The target is a YciI family protein from Acidobacteriaceae.

Target sequence: MSSSSPKRPDVPRNLKPYFLCLLKKGPRWNITEGNEDLMPKYLAWLRSETEARRILFAGPVTDRGDIIGIAVLAADTADEASAIADANPGIESGHFLAELHPCFLPALDGVKVEY

Starting minibinder: MKYAELKPFKYGDILIKPSAEENDEEIIFIFDIKLNFNGEEKYARVLFILTKDGDFSFIVESDDEEVKEYIFQFVLENYFKFQMRIDKLEKLLQ

Folding the sequences together gives this model.
């Protein structure tokens, strides 16, 4: 039986599982010498994973805290999410760290981004 | 006023000289940029401004509007590299 209270708008509850990736400062964050290829490789990885729809969207976080970026991953398991994140060249180099969190979000099938 | 600088570095043909100035109101992180743009040597300056209230933003200065837009996108695409150097400059100002 529906409520007799004042009408509220219907809120969609169509949530799907994703992984939230928090990109953080890694142990080599302060090492700037010899890292000329870091950003080109990072951007190439981001473009490739986005084209493959394994990353739905990503971007830097600019409030100067330990979380420097976010990404939303289309992965079914924690192992799959880890495989996507571990291929980030900044994680391999130690400049970044990834922190992965399973989450629920509205369906992102229609989200298209270009990097 | 305090002052710091880092060794210049390159991204391809783009030469970047990082420095910072601090006063009682803000820290300004300065990236002086020289680049070849469409066959000509051009200049830009990126300023990241951190106020004592914690407001943090950046602007791009250049006499050439196409260079200004190009450098703005360059900063966004390479944000982590700028942030790394900002952190180093801030530590040097201590």
């Amino acid at each position: 039986m529906s409520s007799s209270s004042p009408k509220r708008p219907d809120v969609p509850r169509n949530l799907k599982p994703y992984f939230l990736c928090l990109l953080k400062k890694g142990p080599r964050w302060n090492i700037t010498e010899g890292n000329e290829d870091l950003m080109p490789k990072y951007l190439a990885w981001l473009r490739s994973e986005t084209e493959a729809r394994r990353i739905l969207f990503a971007g830097p976080v600019t409030d100067r805290g330990d979380i420097i970026g976010i990404a939303v991953l289309a992965a079914d398991t924690a192992d799959e999410a880890s495989a996507i994140a571990d291929a980030n060249p900044g994680i391999e180099s130690g400049h970044f760290l990834a922190e992965l969190h399973p989450c629920f979000l509205p369906a992102l099938d229609g989200v298209k981004v270009e990097y | 006023m305090k002052y710091a600088e880092l060794k210049p570095f390159k991204y391809g043909d783009i030469l970047i000289k990082p420095s910072a100035e601090e006063n009682d109101e803000e820290i300004i992180f300065i990236f002086d940029i020289k680049l070849n743009f469409n066959g000509e040597e051009k200049y830009a300056r990126v300023l990241f401004i951190l106020t004592k209230d914690g407001d943090f933003s950046f602007i791009v200065e250049s006499d050439d509007e196409e260079v200004k837009e190009y450098i703005f996108q360059f900063v966004l695409e390479n944000y982590f590299k700028f942030q790394m150097r900002i952190d180093k400059l801030e530590k040097l100002l201590q």

All structures and binding effects described here come from computed models of the complex, not from measurements.

## Trial 1: F56Y, M84Y

In the presence of F56Y and M84Y, predicted binding appears greatly diminished. In the parent sequence, here the starting design, strand residue Phe56 rests against target Arg64, and helix residue Met84 against target Trp29 and His95. The variant has no reliable modelled placement. A rigid tyrosine may fit poorly where flexible methionine lay, but either substitution could be responsible. Neither is kept.

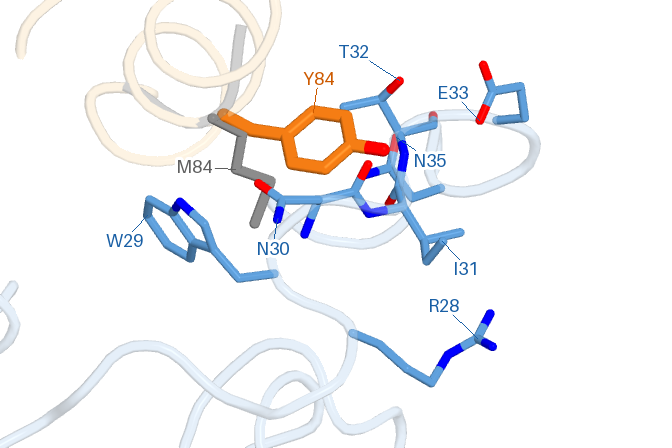
M84Y overlaid on the parent's pose near target Trp29, Thr32 and Glu33, with the old side chain gray, the new one orange and target residues blue. Throughout, dashed lines are the polar contacts of just the one model drawn; the text counts only contacts that most of the models share.

## Trial 2: F56E, K88E, E90V

The F56E, K88E, E90V mutant is classified as affinity-reducing in the prediction. On the parent's helix, Lys88 hydrogen-bonds to target Thr32 and forms a salt bridge with Glu33, while Glu90 pairs with target Arg64. The new contacts are uncertain, but reversing one charge and removing the other plausibly costs both pairs, and Phe56 gives up its ring too. The parent stays.

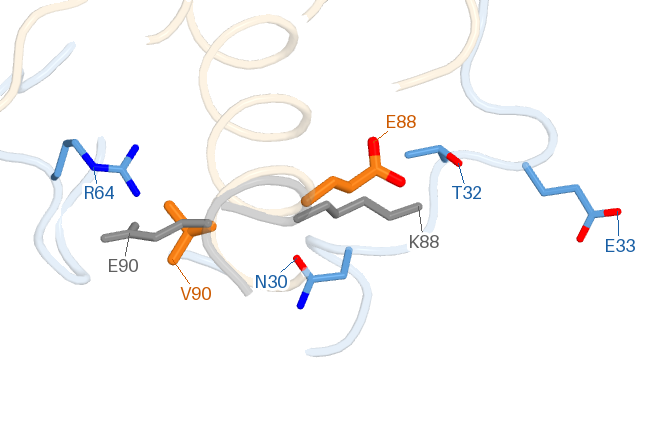
K88E and E90V with target Asn30, Thr32, Glu33 and Arg64.

## Trial 3: Y79W, R85H, D87L

Y79W with R85H and D87L is likely a major setback for predicted binding. All three are helix positions: Tyr79 lies against target Pro60 and Thr62, Arg85 against Thr32, and Asp87 forms a salt bridge with Lys25 and a hydrogen bond with Trp29. No dependable binding mode emerges. Leucine can make neither of aspartate's polar interactions, which is one possible cause. The set is discarded.

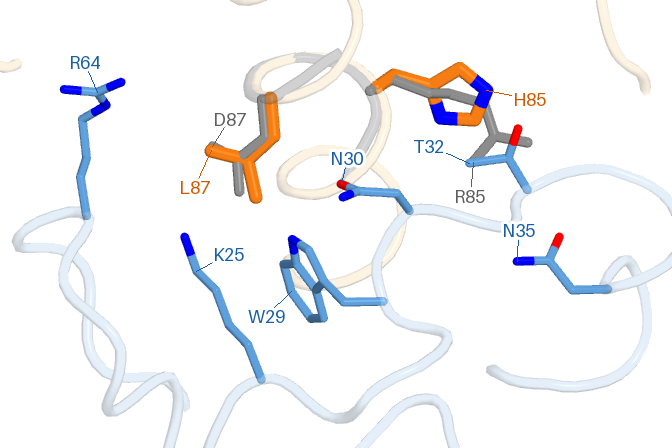
D87L and R85H overlaid on the parent's pose, with target Lys25, Trp29 and Thr32.

## Trial 4: F56Q, E77L, Y79N

Per the model, combining F56Q, E77L and Y79N probably lowers affinity. Binder Glu77, on the helix, originally contacts target Leu43. The other two substitutions trade aromatic rings for smaller amides, which may cover target Arg64, Pro60 and Thr62 less well. The variant's position is too uncertain to check this, and the parent is retained.

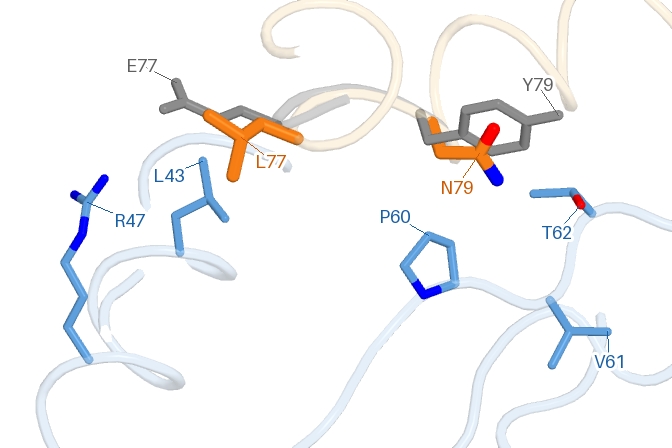
Y79N and E77L with target Leu43, Pro60 and Thr62.

## Trial 5: E77L, R85Y

With E77L and R85Y present, predicted binding appears greatly enhanced. Leu77 only grazes target Met39 and Leu43, and Tyr85 contacts target Thr32 as arginine did. Elsewhere, binder Phe80 adds target Gly69 to its neighbors, while binder Asn78 loses Met39.

These small shifts do not explain so large a gain. Less charge beside nonpolar surface may help, as may a ring against Thr32. Both substitutions enter the parent sequence.

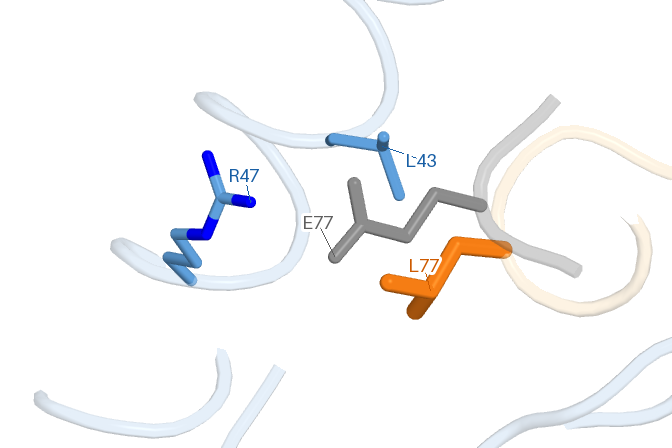
E77L with target Leu43 and Arg47.

## Trial 6: F80Y, K81P

The model classifies the F80Y, K81P mutant as affinity-reducing. Binder Phe80 projects from the helix into a hydrophobic pocket formed by target Leu23, Trp29, Met39, Tyr42, Pro60, Ile68, Gly69 and Phe96. Tyr80 keeps all these neighbors, and Pro81 touches target Met39 as lysine did, so the contacts reveal no cause. Burying a hydroxyl could be costly, as could proline, which lacks the backbone NH used in helical hydrogen bonding. Both are dropped.

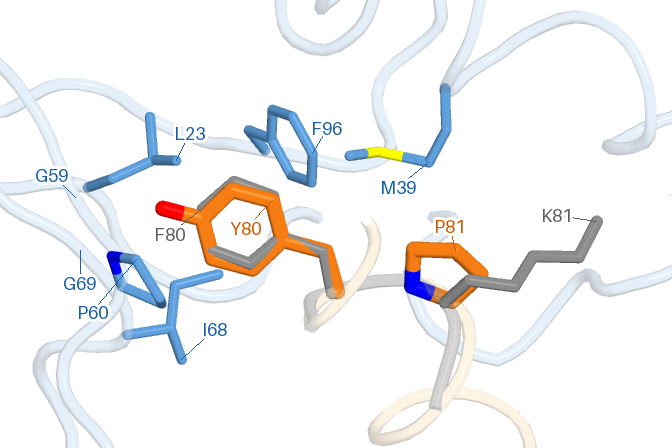
F80Y and K81P with target Leu23, Met39, Pro60, Ile68 and Phe96.

## Trial 7: E90Y, K91R

E90Y with K91R is likely a setback, according to the prediction. Near the end of the binder's helix, Tyr90 merely brushes target Arg64, where glutamate made a salt bridge. Arg91 meets target Asn30 more fully than lysine did, but this apparently fails to repay the lost charge pair. The parent is unchanged.

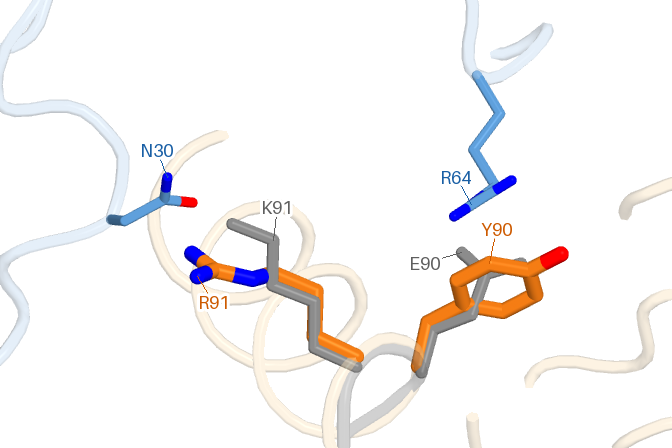
E90Y and K91R with target Asn30 and Arg64.

## Trial 8: L76R, D87Y

Per the model, L76R plus D87Y probably lowers affinity sharply. Helix residue Leu76 makes only slight contact with target Pro60. Asp87, in this parent, pairs with both target Lys25 and Arg64 and hydrogen-bonds to Trp29. The variant cannot be placed with confidence. Removing an acid between two basic side chains seems unfavorable, though the added arginine may contribute. Neither substitution is adopted.

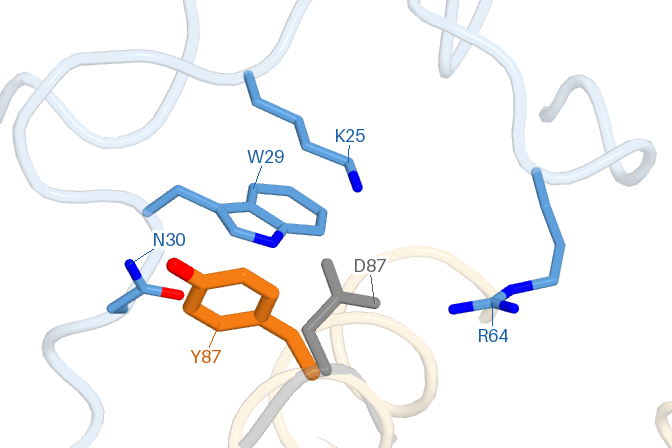
D87Y overlaid on the parent's pose, with target Lys25, Trp29 and Arg64.

## Trial 9: F80V, L92K

In the presence of F80V and L92K, modelled binding appears much diminished. Val80 still reaches target Trp29, Met39, Ile68 and Phe96, but loses Leu23, Tyr42, Pro60 and Gly69. Binder Tyr11 gains target Met39, while binder Leu50 leaves Arg64. Valine may be too small for the pocket. Helix position 92 has no consistent target contact with either residue, though lysine there could affect the binder's own fold. The parent stands.

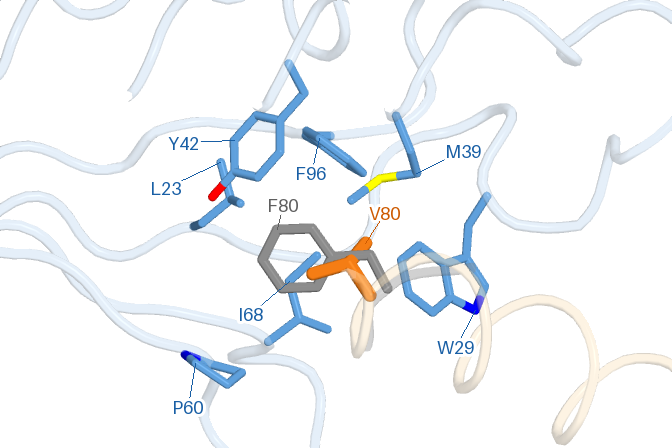
F80V with target Leu23, Trp29, Met39, Tyr42, Ile68 and Phe96.

## Trial 10: F56D, D87E

The F56D, D87E mutant is predicted to be strongly affinity-reducing. Asp56 gains a salt bridge to target Arg64, but binder positions 87 and 90 both lose theirs. The longer Glu87 keeps its bonds to target Lys25 and Trp29 and also lies against the tryptophan. A new charge pair, it seems, can come at the expense of a better existing arrangement. The pair is not kept.

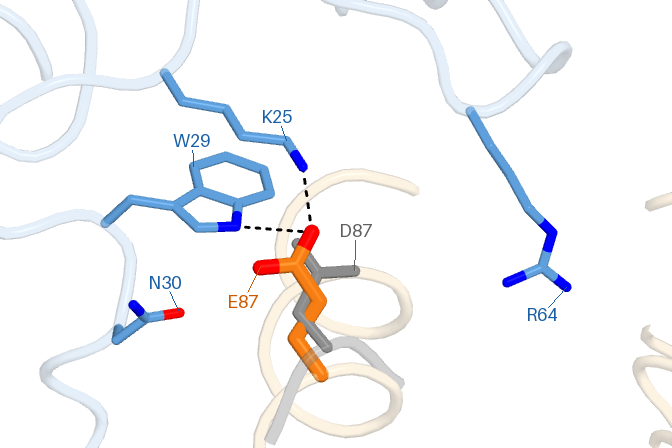
D87E with target Lys25, Trp29 and Arg64.

## Trial 11: Y79W, F80L

Y79W with F80L is likely a large setback in predicted affinity. Trp79 preserves the contacts with target Pro60 and Thr62 and adds a hydrogen bond to the Val61 backbone. Leu80 retains target Met39, Tyr42, Ile68 and Phe96 but loses Leu23, Trp29, Pro60 and Gly69. Poorer pocket fit may outweigh the new bond, although tryptophan could carry its own cost. Both are set aside.

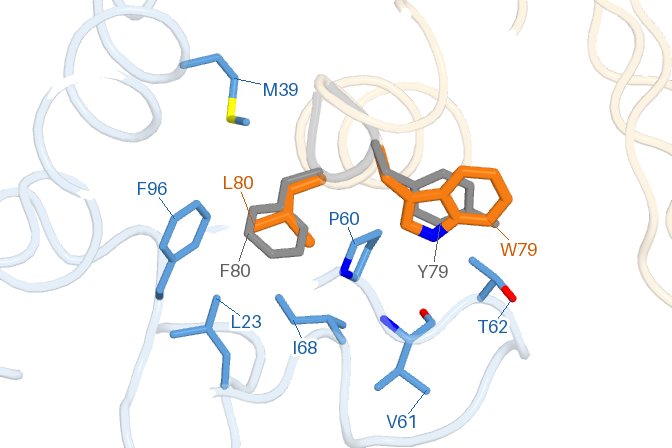
F80L and Y79W with target Met39, Pro60, Val61, Thr62 and Phe96.

## Trial 12: L50A, L76V

Per the model, L50A with L76V probably does not alter affinity. Shortening strand residue Leu50 leaves only a faint contact with target Arg64, and Val76 skims target Pro60 as leucine did. Binder Tyr11 picks up target Met39. The two substituted positions appear peripheral, and with no clear gain the parent is kept.

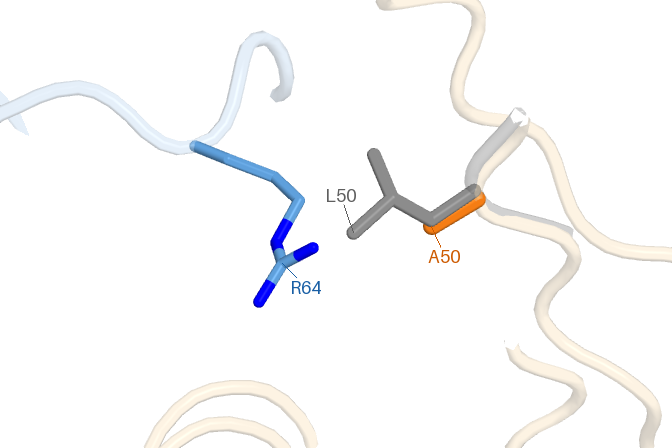
L50A with target Arg64.

## Trial 13: F56W, M84E, K88E

With F56W, M84E and K88E present, predicted binding appears severely diminished, and the model finds no convincing pose. Tryptophan adds bulk where Phe56 met target Arg64. Glu84 puts charge where methionine lay against target Trp29 and His95, and Glu88 replaces the partner of target Glu33 with a like charge. Any of these could hurt, and none is carried forward.

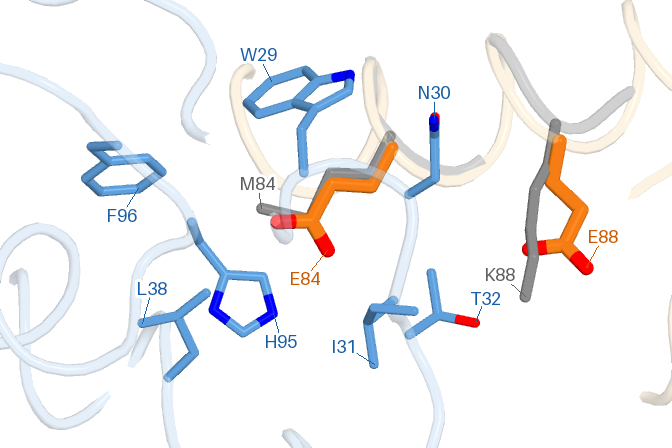
M84E and K88E overlaid on the parent's pose, with target Trp29, Thr32 and His95.

## Trial 14: L50Q, D87E, K88Y

The computed classification of the L50Q, D87E, K88Y mutant is affinity-reducing. Gln50 hydrogen-bonds to target Arg64 in place of leucine's packing, and binder Tyr11 gains target Met39. Glu87 again holds target Lys25 and Trp29 but misses Arg64. Tyr88 makes no lasting contact, whereas lysine engaged target Thr32 and Glu33. The polar losses probably outweigh the gains, and the parent remains.

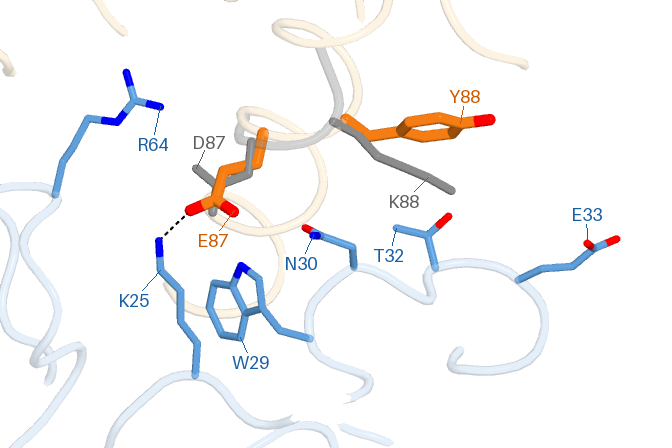
D87E and K88Y with target Lys25, Trp29, Thr32, Glu33 and Arg64.

## Trial 15: F56M, D87P, E90Q

F56M, D87P and E90Q together are likely a severe setback for modelled binding. They remove the ring and both acids that meet target Arg64 in the parent, along with the link to target Lys25. Proline may also distort the binder's helix. No trustworthy complex is obtained, so these explanations remain inferences, and the variant is dropped.

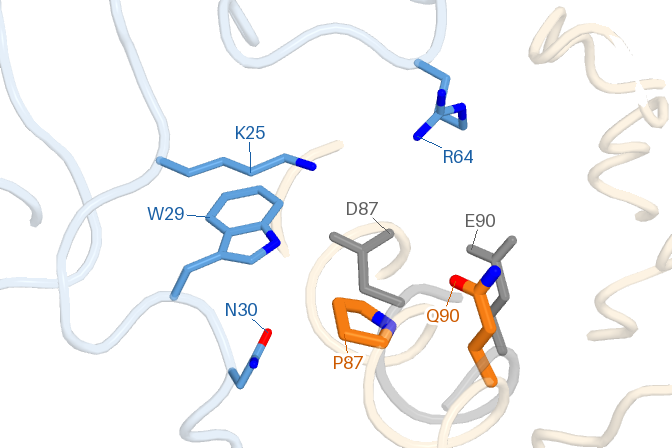
D87P and E90Q with target Lys25, Trp29 and Arg64.

## Trial 16: L77E, K81M

Per the model, L77E with K81M probably leaves affinity unchanged. The restored Glu77 touches target Met39 and Leu43 as lightly as leucine did, and Met81 takes over lysine's contact with Met39. Binder Phe9 gains target Glu36, and binder Asn78 regains Met39.

This hints that Tyr85 supplied much of the gain in trial 5, unless Met81 is offsetting the loss of Leu77. The parent keeps Leu77 and Lys81.

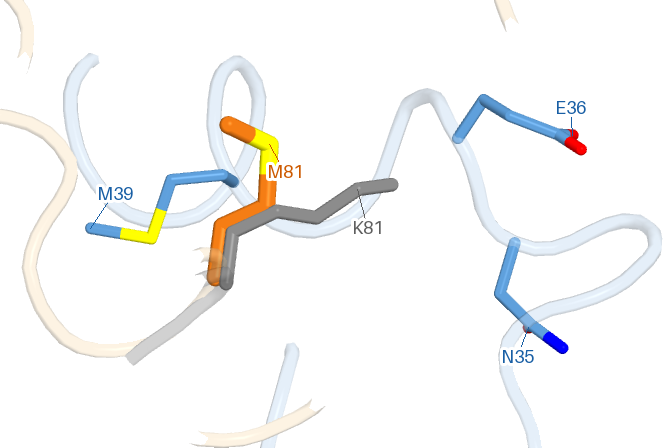
K81M with target Asn35, Glu36 and Met39.

## Trial 17: F80M, Q83P, M84F

In the presence of F80M, Q83P and M84F, computed binding appears greatly diminished. All three parent residues contact target Trp29 from the binder's helix, and the variant has no well-defined position. A mid-helix proline, a flexible pocket residue and a stiff ring at 84 could each disturb this patch. None is retained.

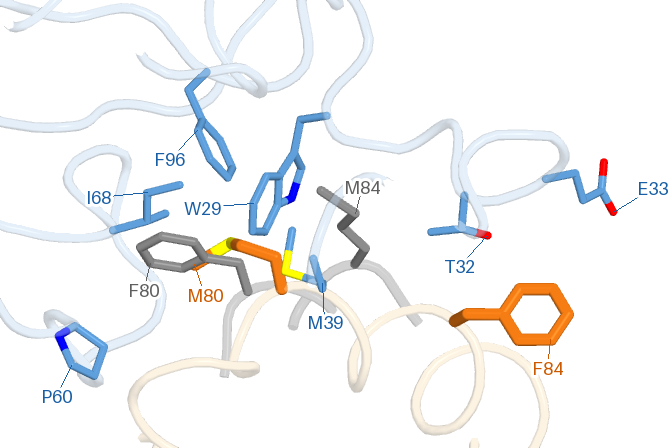
F80M and M84F with target Trp29, Met39, Ile68 and Phe96.

## Trial 18: F9M, F80I, K81M

The model classifies the F9M, F80I, K81M mutant as strongly affinity-enhancing. Strand residue Met9 settles against target Glu36, where phenylalanine had no consistent contact. Ile80 gives up target Leu23, Pro60 and Gly69 but holds Trp29, Met39, Tyr42, Ile68 and Phe96. Met81 stays against Met39. Binder Tyr11 and Asn78 also gain Met39, and Leu77 reaches target Tyr115, while binder Lys88 loses its hydrogen bond to Thr32.

Unlike valine or leucine, isoleucine keeps both Trp29 and Tyr42. That fit, with broader packing around Met39, may explain the gain, but no substitution is isolated. All three join the parent sequence.

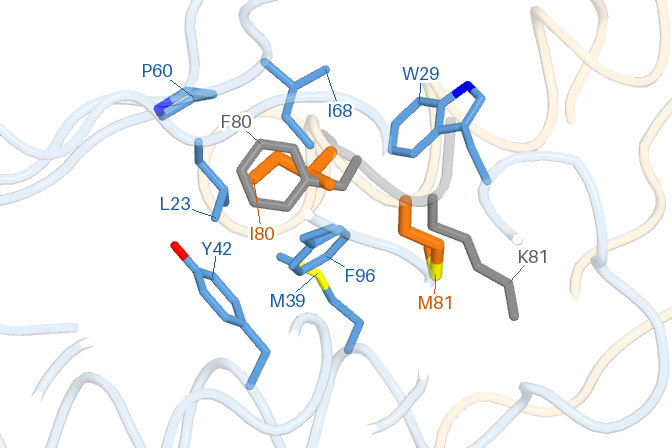
F80I and K81M with target Trp29, Met39, Tyr42, Ile68 and Phe96.

## Trial 19: K7E, I86K, E90F

K7E with I86K and E90F is likely a major setback for predicted binding. In the parent, loop residue Lys7 pairs with target Glu33, while helix residue Ile86 grazes target Arg64 and Glu90 forms a salt bridge with it. The variant's pose is unresolved, but the substitutions remove both pairs and could place like charges beside each target residue. They are not adopted.

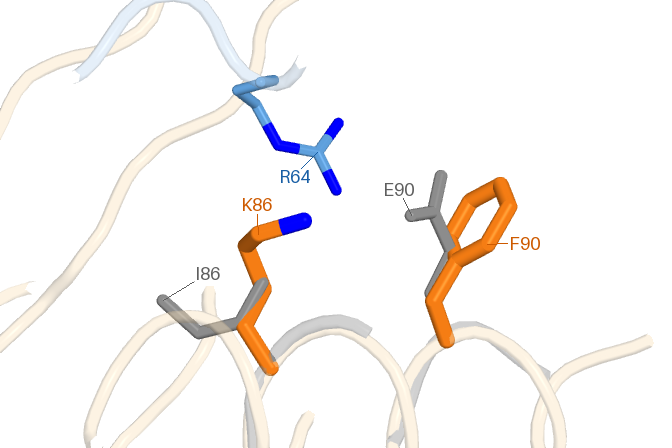
E90F and I86K overlaid on the parent's pose, with target Arg64.

## What the predictions favor

The best design is that of trial 18, carrying F9M, E77L, F80I, K81M and R85Y. Its interface is modelled with confidence, and its predicted binding is far better than that of the start.

Final sequence: MKYAELKPMKYGDILIKPSAEENDEEIIFIFDIKLNFNGEEKYARVLFILTKDGDFSFIVESDDEEVKEYIFQFVLLNYIMFQMYIDKLEKLLQ

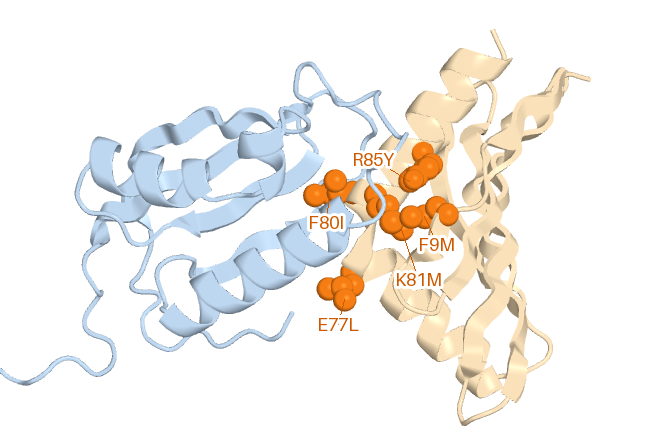
The final complex, with the target pale blue, the binder pale orange and side chains that differ from the start as orange spheres.

The predictions favor a binder helix with a well-fitted hydrophobic residue at position 80, contacting target Trp29, Met39, Tyr42, Ile68 and Phe96. Isoleucine serves in the best design and phenylalanine in earlier ones, so size alone does not decide. Around it, they favor binder Tyr79 against target Pro60 and Thr62, flexible Met84 against Trp29 and His95, and Tyr85 against Thr32. Binder Tyr11, Asn78 and Met81 surround target Met39, while Met9 meets Glu36 and Leu77 meets Leu43 and Tyr115.

The polar border appears to want complementary charges: short, acidic Asp87 for target Lys25, Arg64 and Trp29, Glu90 for Arg64, and Lys7 for Glu33. Binder Phe56 is best left against Arg64, and Lys88 beside target Asn30 and Thr32. Binder positions 50 and 76 seem tolerant of smaller side chains.

Since every trial changes several residues, the cautions are inferences. The predictions argue against proline in the helix, valine or leucine at 80, aromatic or acidic residues at 84, lengthening Asp87, and removing or reversing the paired charges.